The target is the LpxI N-terminal domain-containing protein from Fretibacterium.

Target sequence: MTDPIAGAPIALIAGEGALPEAIARKLAEAGEAPLVLAVRDDLEALAPFARRLVRLRWPSLGRGVREMRRFGAGRVIMAGWIPKRVIYFLPLLFDRLSRSVLAGSLMDDHSLLGAVVRALEREGFSVIPY

Starting minibinder sequence: SKNSKLVKATKKVLNKNIAKLKKMTGPVTRDEVADIKSDIVEAFAAQPEISPELKKVMKLFKNKYIPKLNKAVGSPKKAIKALEEFIKDLENL

The two are predicted to dock like this:
Amino acid sequence: MTDPIAGAPIALIAGEGALPEAIARKLAEAGEAPLVLAVRDDLEALAPFARRLVRLRWPSLGRGVREMRRFGAGRVIMAGWIPKRVIYFLPLLFDRLSRSVLAGSLMDDHSLLGAVVRALEREGFSVIPY
Amino acid sequence: SKNSKLVKATKKVLNKNIAKLKKMTGPVTRDEVADIKSDIVEAFAAQPEISPELKKVMKLFKNKYIPKLNKAVGSPKKAIKALEEFIKDLENL
């Protein structure tokens, strides 16, 4: 009996809080150290568990997609939270892809998260619920 | 005012990035320009509240300097010029 098809490498989009470190640690211990796209300042807690670590203090969906493709990621975990102050300023930094995602959505937490998931799925990534 | 905490903090970030750009030997990338924009927004986000002055500076940044920075991808000289112009506009608020 064989395992299911091994998943493509994992990207972890890591917000604030303790959860992103716990996930990264478990992935690394399982031999699947991820690409970590850190949307936070504190990188020290994540660095030991990341195969590659990229800081996106102010996330750009286009830059995130490019980094995930460079890494060869096919699966994405999104963990942690983003402070409301960051969300307030985020529209100043949206690129073309991010703006198209937001064109038909409200700027509340649930609508924004869903729009990001749909955009990642359109770009070919499998977003894994945690 | 030229001496407000917001203007001082924003100018500090602009001057830091001008210095980095002057040391570059190749083209400035799209991601490096995005990092410059992120540094500027971080200075805005560090303010204790969303003052009328902050809203005015944010509008100036969004309407005038984001487009200039986006057009400056590839050219450190164009990026430097945009940041220097921003400093001058901040001094004349």

Every structure and every shift in binding described here was predicted by computation, and none was measured.

## Methionine 58 to glycine

The first candidate changed the binder's methionine 58 to glycine, and predicted binding fell relative to the starting design. Met58, in helix 3, had rested against the target's Phe89 and Leu92. The glycine version could not be placed reliably, but removing the side chain probably left those hydrophobic residues without a partner.

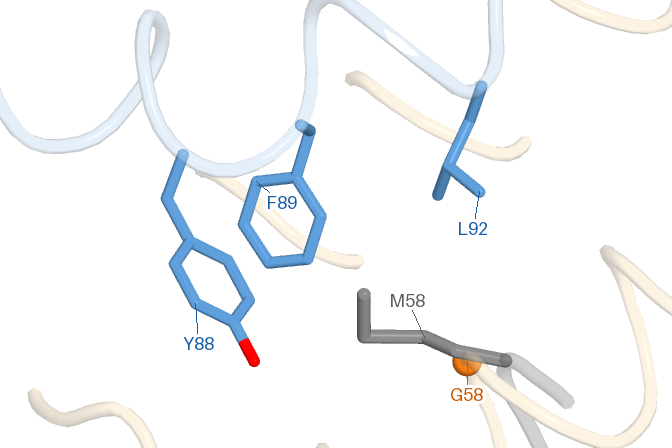
Methionine 58 to glycine near the target's Tyr88, Phe89 and Leu92, with the old side chain gray, the new one orange and target residues blue. Here and below, any dashes link polar atoms that lie close in one sampled model; some don't hold up in repeat predictions, and the text doesn't count them.

## Valine 41 to tyrosine

Changing valine 41 to tyrosine, in helix 2, seemed to hurt predicted binding. The valine had nestled among the target's Trp58, Phe89, Leu92 and Leu93. No trustworthy complex emerged with tyrosine, whose ring may have been too large for the space.

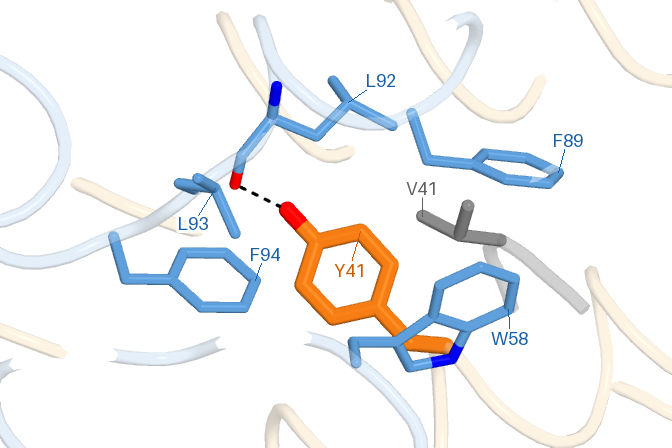
Valine 41 to tyrosine, with the target's Trp58, Phe89, Leu92, Leu93 and Phe94.

## Alanine 46 to tryptophan

I'd call alanine 46 to tryptophan a loss for predicted binding. This helix 2 alanine had only grazed the target's Arg85. Tryptophan can stack against arginine, but the docking became uncertain, perhaps because there was no room for the ring.

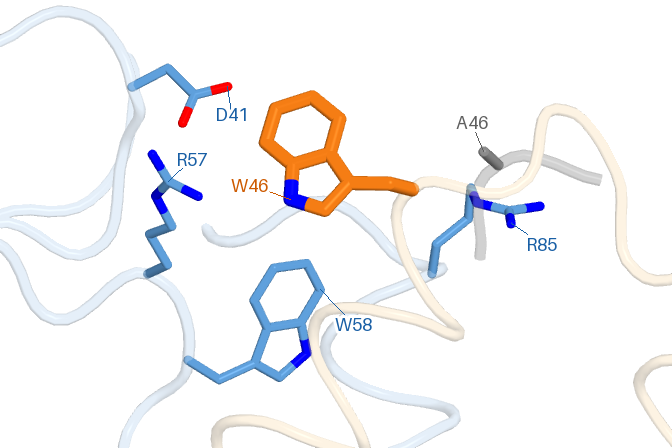
Alanine 46 to tryptophan, with the target's Asp41, Arg57, Trp58 and Arg85.

## Glutamate 42 to isoleucine

With glutamate 42 changed to isoleucine, the binder was predicted to perform worse than the starting design, still the best so far. Glu42, in helix 2, had formed a salt bridge with the target's Arg57. The new arrangement was unresolved, but isoleucine cannot pair with a charge, which plausibly explained the loss.

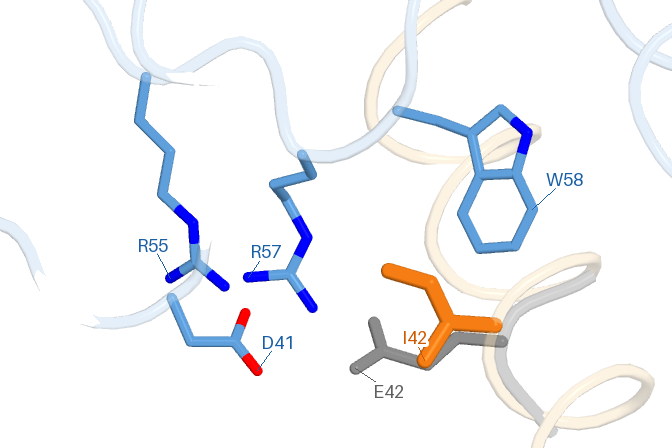
Glutamate 42 to isoleucine, with the target's Asp41, Arg55, Arg57 and Trp58.

## Serine 38 to aspartate

For serine 38 to aspartate, the result was a gain in predicted binding. The serine, in helix 2, had lain against the target's Trp58. The aspartate instead met Arg63 and Phe94 and formed a salt bridge with Arg66. The binder's Asp35 also paired with Arg66, while its Asp31 gave up that bridge. An extra acid probably suited this arginine-rich stretch, and Asp38 was carried forward.

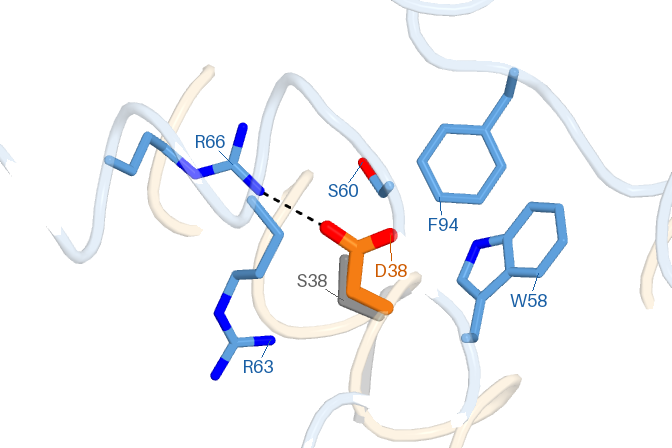
Serine 38 to aspartate, with the old binder overlaid on the new pose and the target's Trp58, Ser60, Arg63, Arg66 and Phe94 shown.

## Glutamate 42 to aspartate

Glutamate 42 to aspartate looked neutral for predicted binding. In the Asp38 design, the glutamate bridged to the target's Arg57 and hydrogen-bonded to the backbone of Arg57 and Trp58. The shorter aspartate kept these interactions but no longer reached Arg55 or Leu56. Alongside the isoleucine result, this suggested that the carboxylate mattered more than the length. Glu42 stayed.

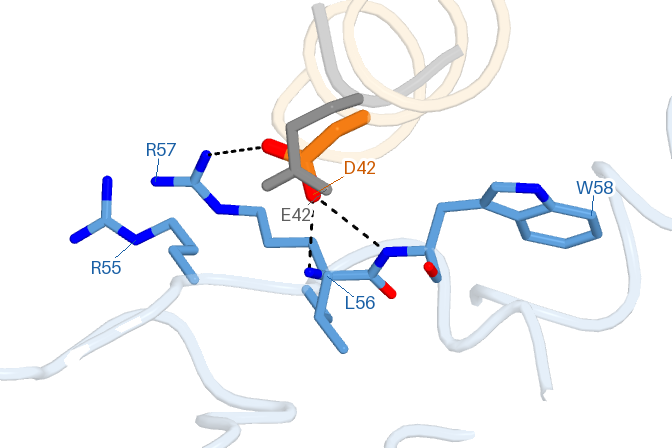
Glutamate 42 to aspartate, with the target's Arg55, Leu56, Arg57 and Trp58.

## Aspartate 38 to proline

Aspartate 38 to proline was a step back for predicted binding. Proline touched the target's Leu93, giving up the Arg66 salt bridge and the contacts with Arg63 and Phe94. The binder's Asp35 also lost its bridge to Arg70. As with serine, the missing charge was a likely handicap, and proline may have strained helix 2 as well.

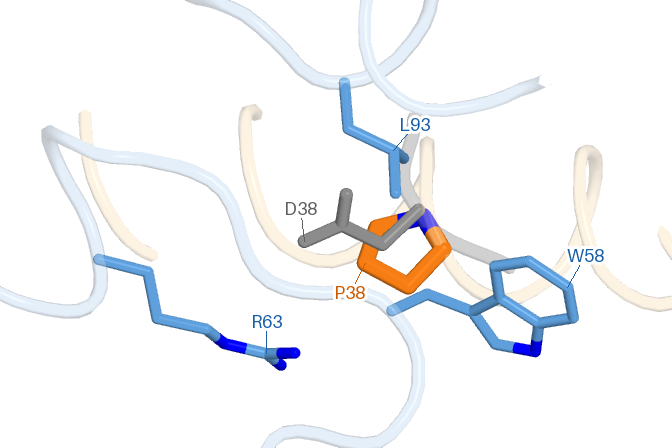
Aspartate 38 to proline, with the old binder overlaid on the new pose and the target's Trp58, Arg63 and Leu93 shown.

## Valine 41 to tyrosine, with Asp38

Valine 41 to tyrosine, this time alongside Asp38, was predicted to bind less well than the best design so far. Valine had contacted the target's Trp58 and Leu92, whereas tyrosine lay against Trp58 and Phe94. Salt bridges from the binder's Asp35 to Arg63 and from its Glu42 to Arg57 disappeared. The bulky ring may have displaced helix 2 from its charged partners.

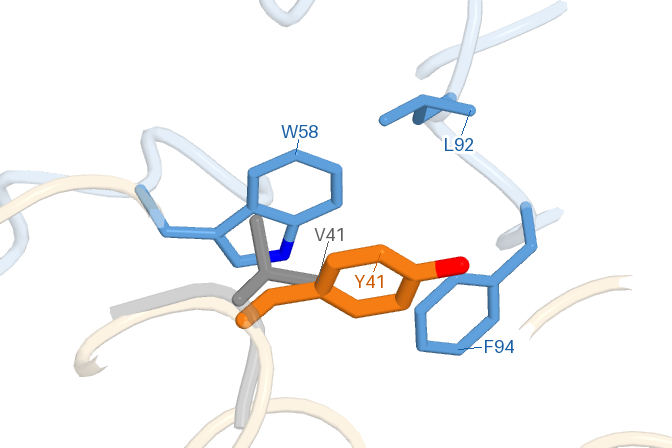
Valine 41 to tyrosine, with the target's Trp58, Leu92 and Phe94.

## Asparagine 70 to serine

The candidate with asparagine 70 changed to serine showed a predicted gain over the best design so far. Neither side chain at this helix 3 position made lasting contact with the target, and the only difference was that the binder's Asp35 stopped packing against the target's Arg63. The contacts did not explain the gain. Ser70 was kept along with Asp38.

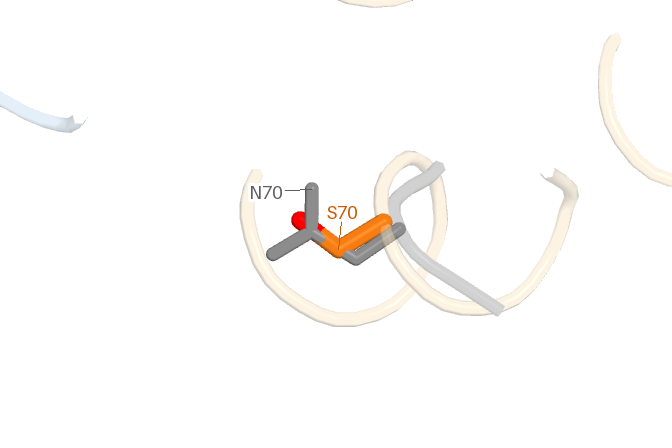
Asparagine 70 to serine, with no target residue near enough to show.

## Isoleucine 66 to valine

Isoleucine 66 to valine appeared to weaken predicted binding. The isoleucine, in helix 3, had by now only brushed the target's Leu92, and valine settled against Phe94. Meanwhile the binder's Asp38 lost Phe94, and its Ala45 and Gln47 lost their backbone hydrogen bonds to Arg85. A small difference in shape may have shifted how the whole binder sat.

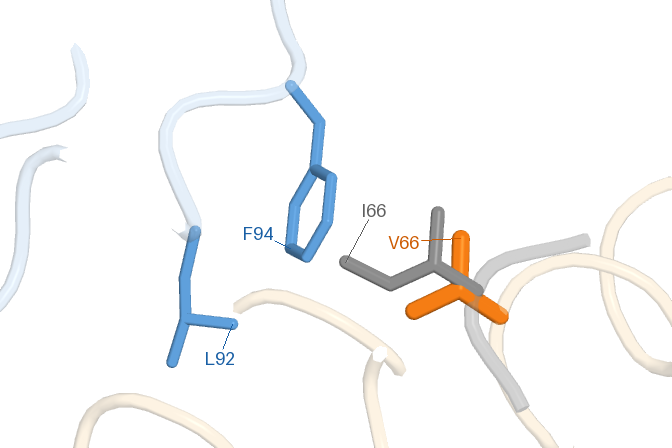
Isoleucine 66 to valine, with the target's Leu92 and Phe94.

## Alanine 46 to leucine

I'd count alanine 46 to leucine as a large loss for predicted binding. In the best design so far, the alanine sat against the target's Arg57. Leucine, like tryptophan earlier, yielded no dependable model of the complex, suggesting that this position had little room for a bigger side chain.

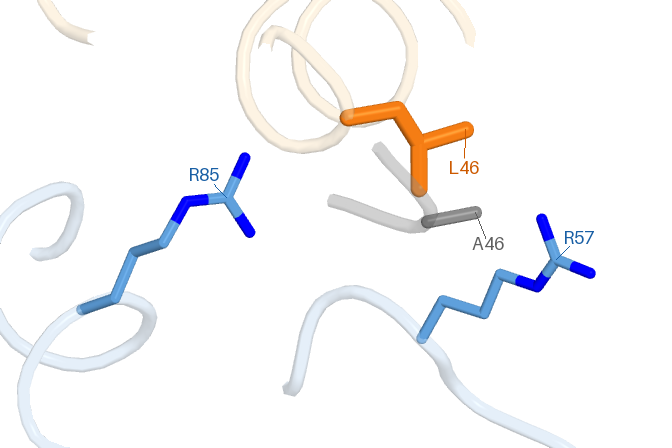
Alanine 46 to leucine, with the target's Arg57 and Arg85.

## Isoleucine 66 to tyrosine

The isoleucine 66 to tyrosine candidate was predicted to perform far worse than the best design so far. Slight contact with the target's Leu92 gave way to equally slight contact with Phe94 and Asp95. The binder's Lys37 and Asp38 both lost Phe94, and its Glu42 lost the bridge to Arg57. Since smaller and larger replacements both fared worse, isoleucine's shape may have helped position the surrounding interface.

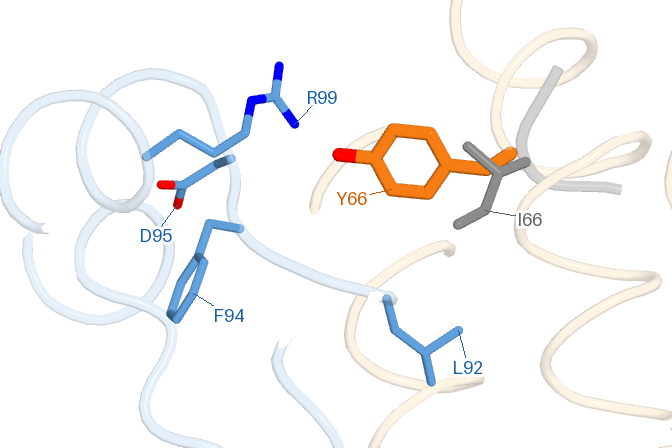
Isoleucine 66 to tyrosine, with the target's Leu92, Phe94, Asp95 and Arg99.

## Isoleucine 50 to tyrosine

For isoleucine 50 to tyrosine, the outcome was a drop in predicted binding. From the loop after helix 2, the isoleucine had touched the target's Tyr88 and Phe89. Tyrosine kept only Tyr88, and the binder's Gln47 lost its backbone hydrogen bond to Arg85. A compact, branched side chain probably fitted these two rings better than another ring did.

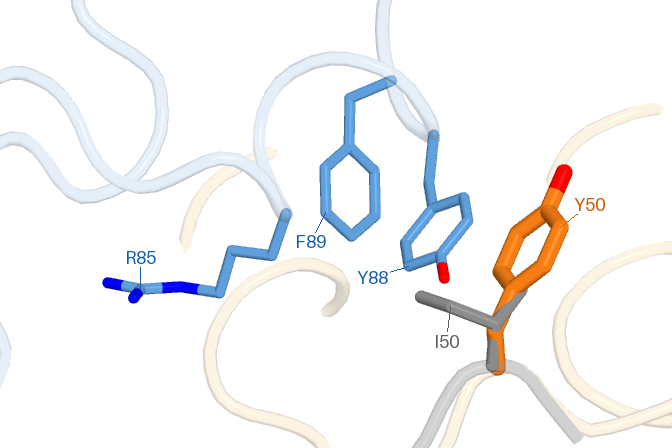
Isoleucine 50 to tyrosine, with the target's Arg85, Tyr88 and Phe89.

## Lysine 37 to aspartate

Lysine 37 to aspartate seemed to hurt predicted binding badly. The lysine, in helix 2, had lain against the target's Phe94, while aspartate found no stable partner. The binder's Asp38 also lost Phe94, its Phe44 lost Leu92, and its Ala45 lost the hydrogen bond to Arg85. Lysine's long aliphatic stem and positive tip likely suited an aromatic ring much better than a short acid did.

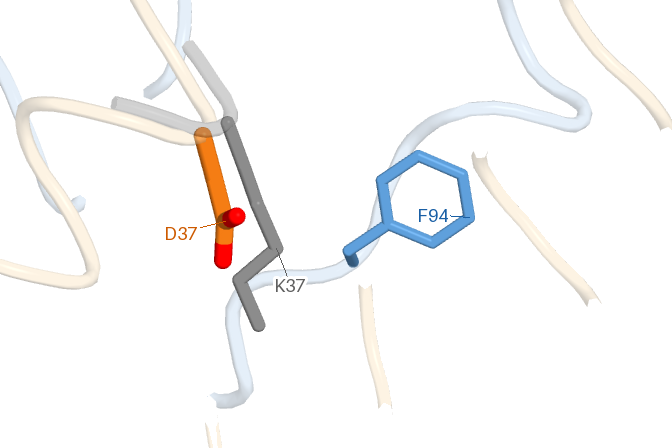
Lysine 37 to aspartate, with the target's Phe94.

## Leucine 54 to phenylalanine

I'd rate leucine 54 to phenylalanine a large setback for predicted binding. The leucine, in helix 3, had made only glancing contact with the target's Phe89, and the new candidate had no well-defined binding position. So light a contact explained little, though the ring may have disturbed the binder's own packing.

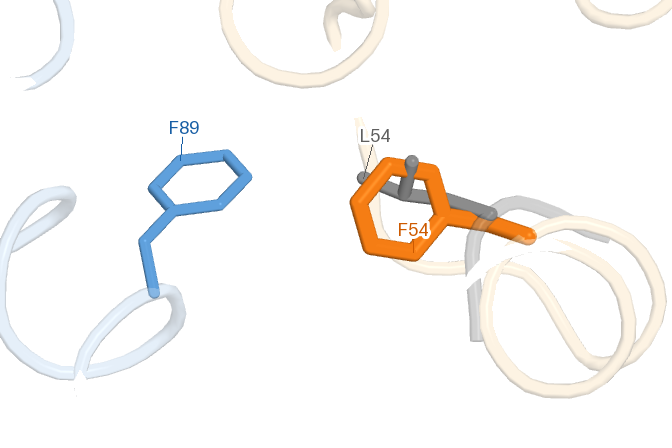
Leucine 54 to phenylalanine, with the target's Phe89.

## Valine 41 to glycine

With valine 41 changed to glycine, the binder was predicted to perform far better than the best design so far. Valine had pressed against the target's Trp58 and Leu92, whereas glycine scarcely reached Trp58. The binder's Asp38 and Ala45 now packed against that tryptophan, and its Asp35 gained a backbone hydrogen bond to Arg63. Some packing on the target's Leu56, Arg57 and Leu92 was lost. Removing the side chain probably let helix 2 settle around Trp58, consistent with both tyrosine results. Gly41 was kept.

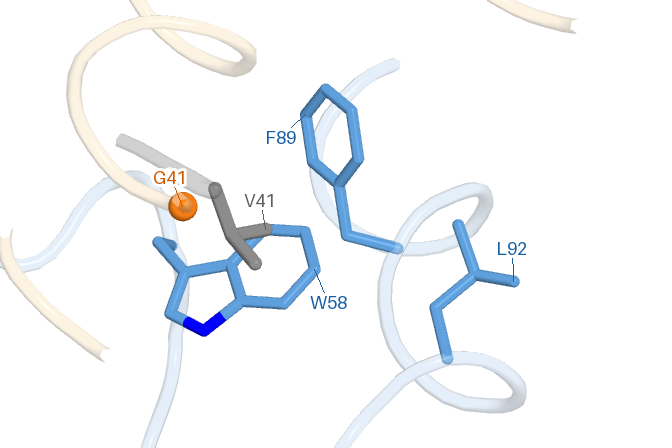
Valine 41 to glycine, with the target's Trp58, Phe89 and Leu92.

## What the predictions favor

The best design overall combined Asp38, Gly41 and Ser70. It had a confidently modelled interface and was predicted to bind far better than the starting design.

Final sequence: SKNSKLVKATKKVLNKNIAKLKKMTGPVTRDEVADIKDDIGEAFAAQPEISPELKKVMKLFKNKYIPKLSKAVGSPKKAIKALEEFIKDLENL

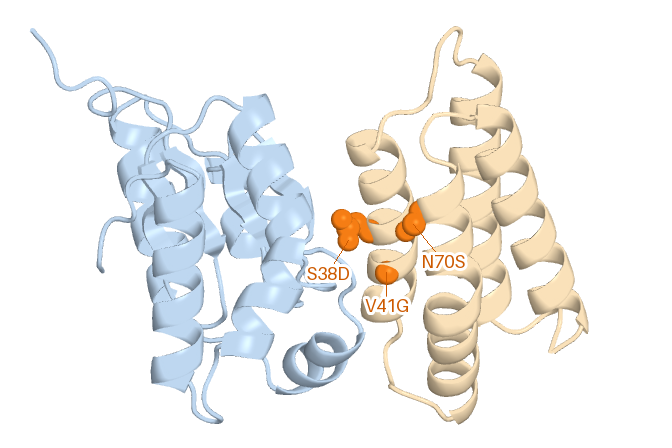
The whole final complex, with the target pale blue, the binder pale orange and the side chains that differ from the start as orange spheres.

The predictions favored acids along helix 2, facing the target's arginines. In the final model, the binder's Asp35 paired with Arg63, Arg66 and Arg70, and its Asp39 with Arg63. Its Asp38 bridged to Arg66 and hydrogen-bonded to Trp58 and Ser60. At binder position 42, either glutamate or aspartate served Arg57.

They also favored small side chains near the target's Trp58 and Arg57: glycine at binder position 41 and alanine at 46, with Ala45 lying against both target residues. The target's hydrophobic patch was best met by the binder's Ile50 on Tyr88, Met58 on Tyr88, Phe89 and Leu92, and Lys37 and Ile66 on Phe94. Serine was preferred at binder position 70, for no evident reason.

On these predictions, a binder should avoid added bulk at positions 41, 46, 50, 54 and 66, trimming at 58 or 66, and losing the acid at 38 or 42. It should also avoid aspartate at 37, where the partner was an aromatic ring rather than an arginine.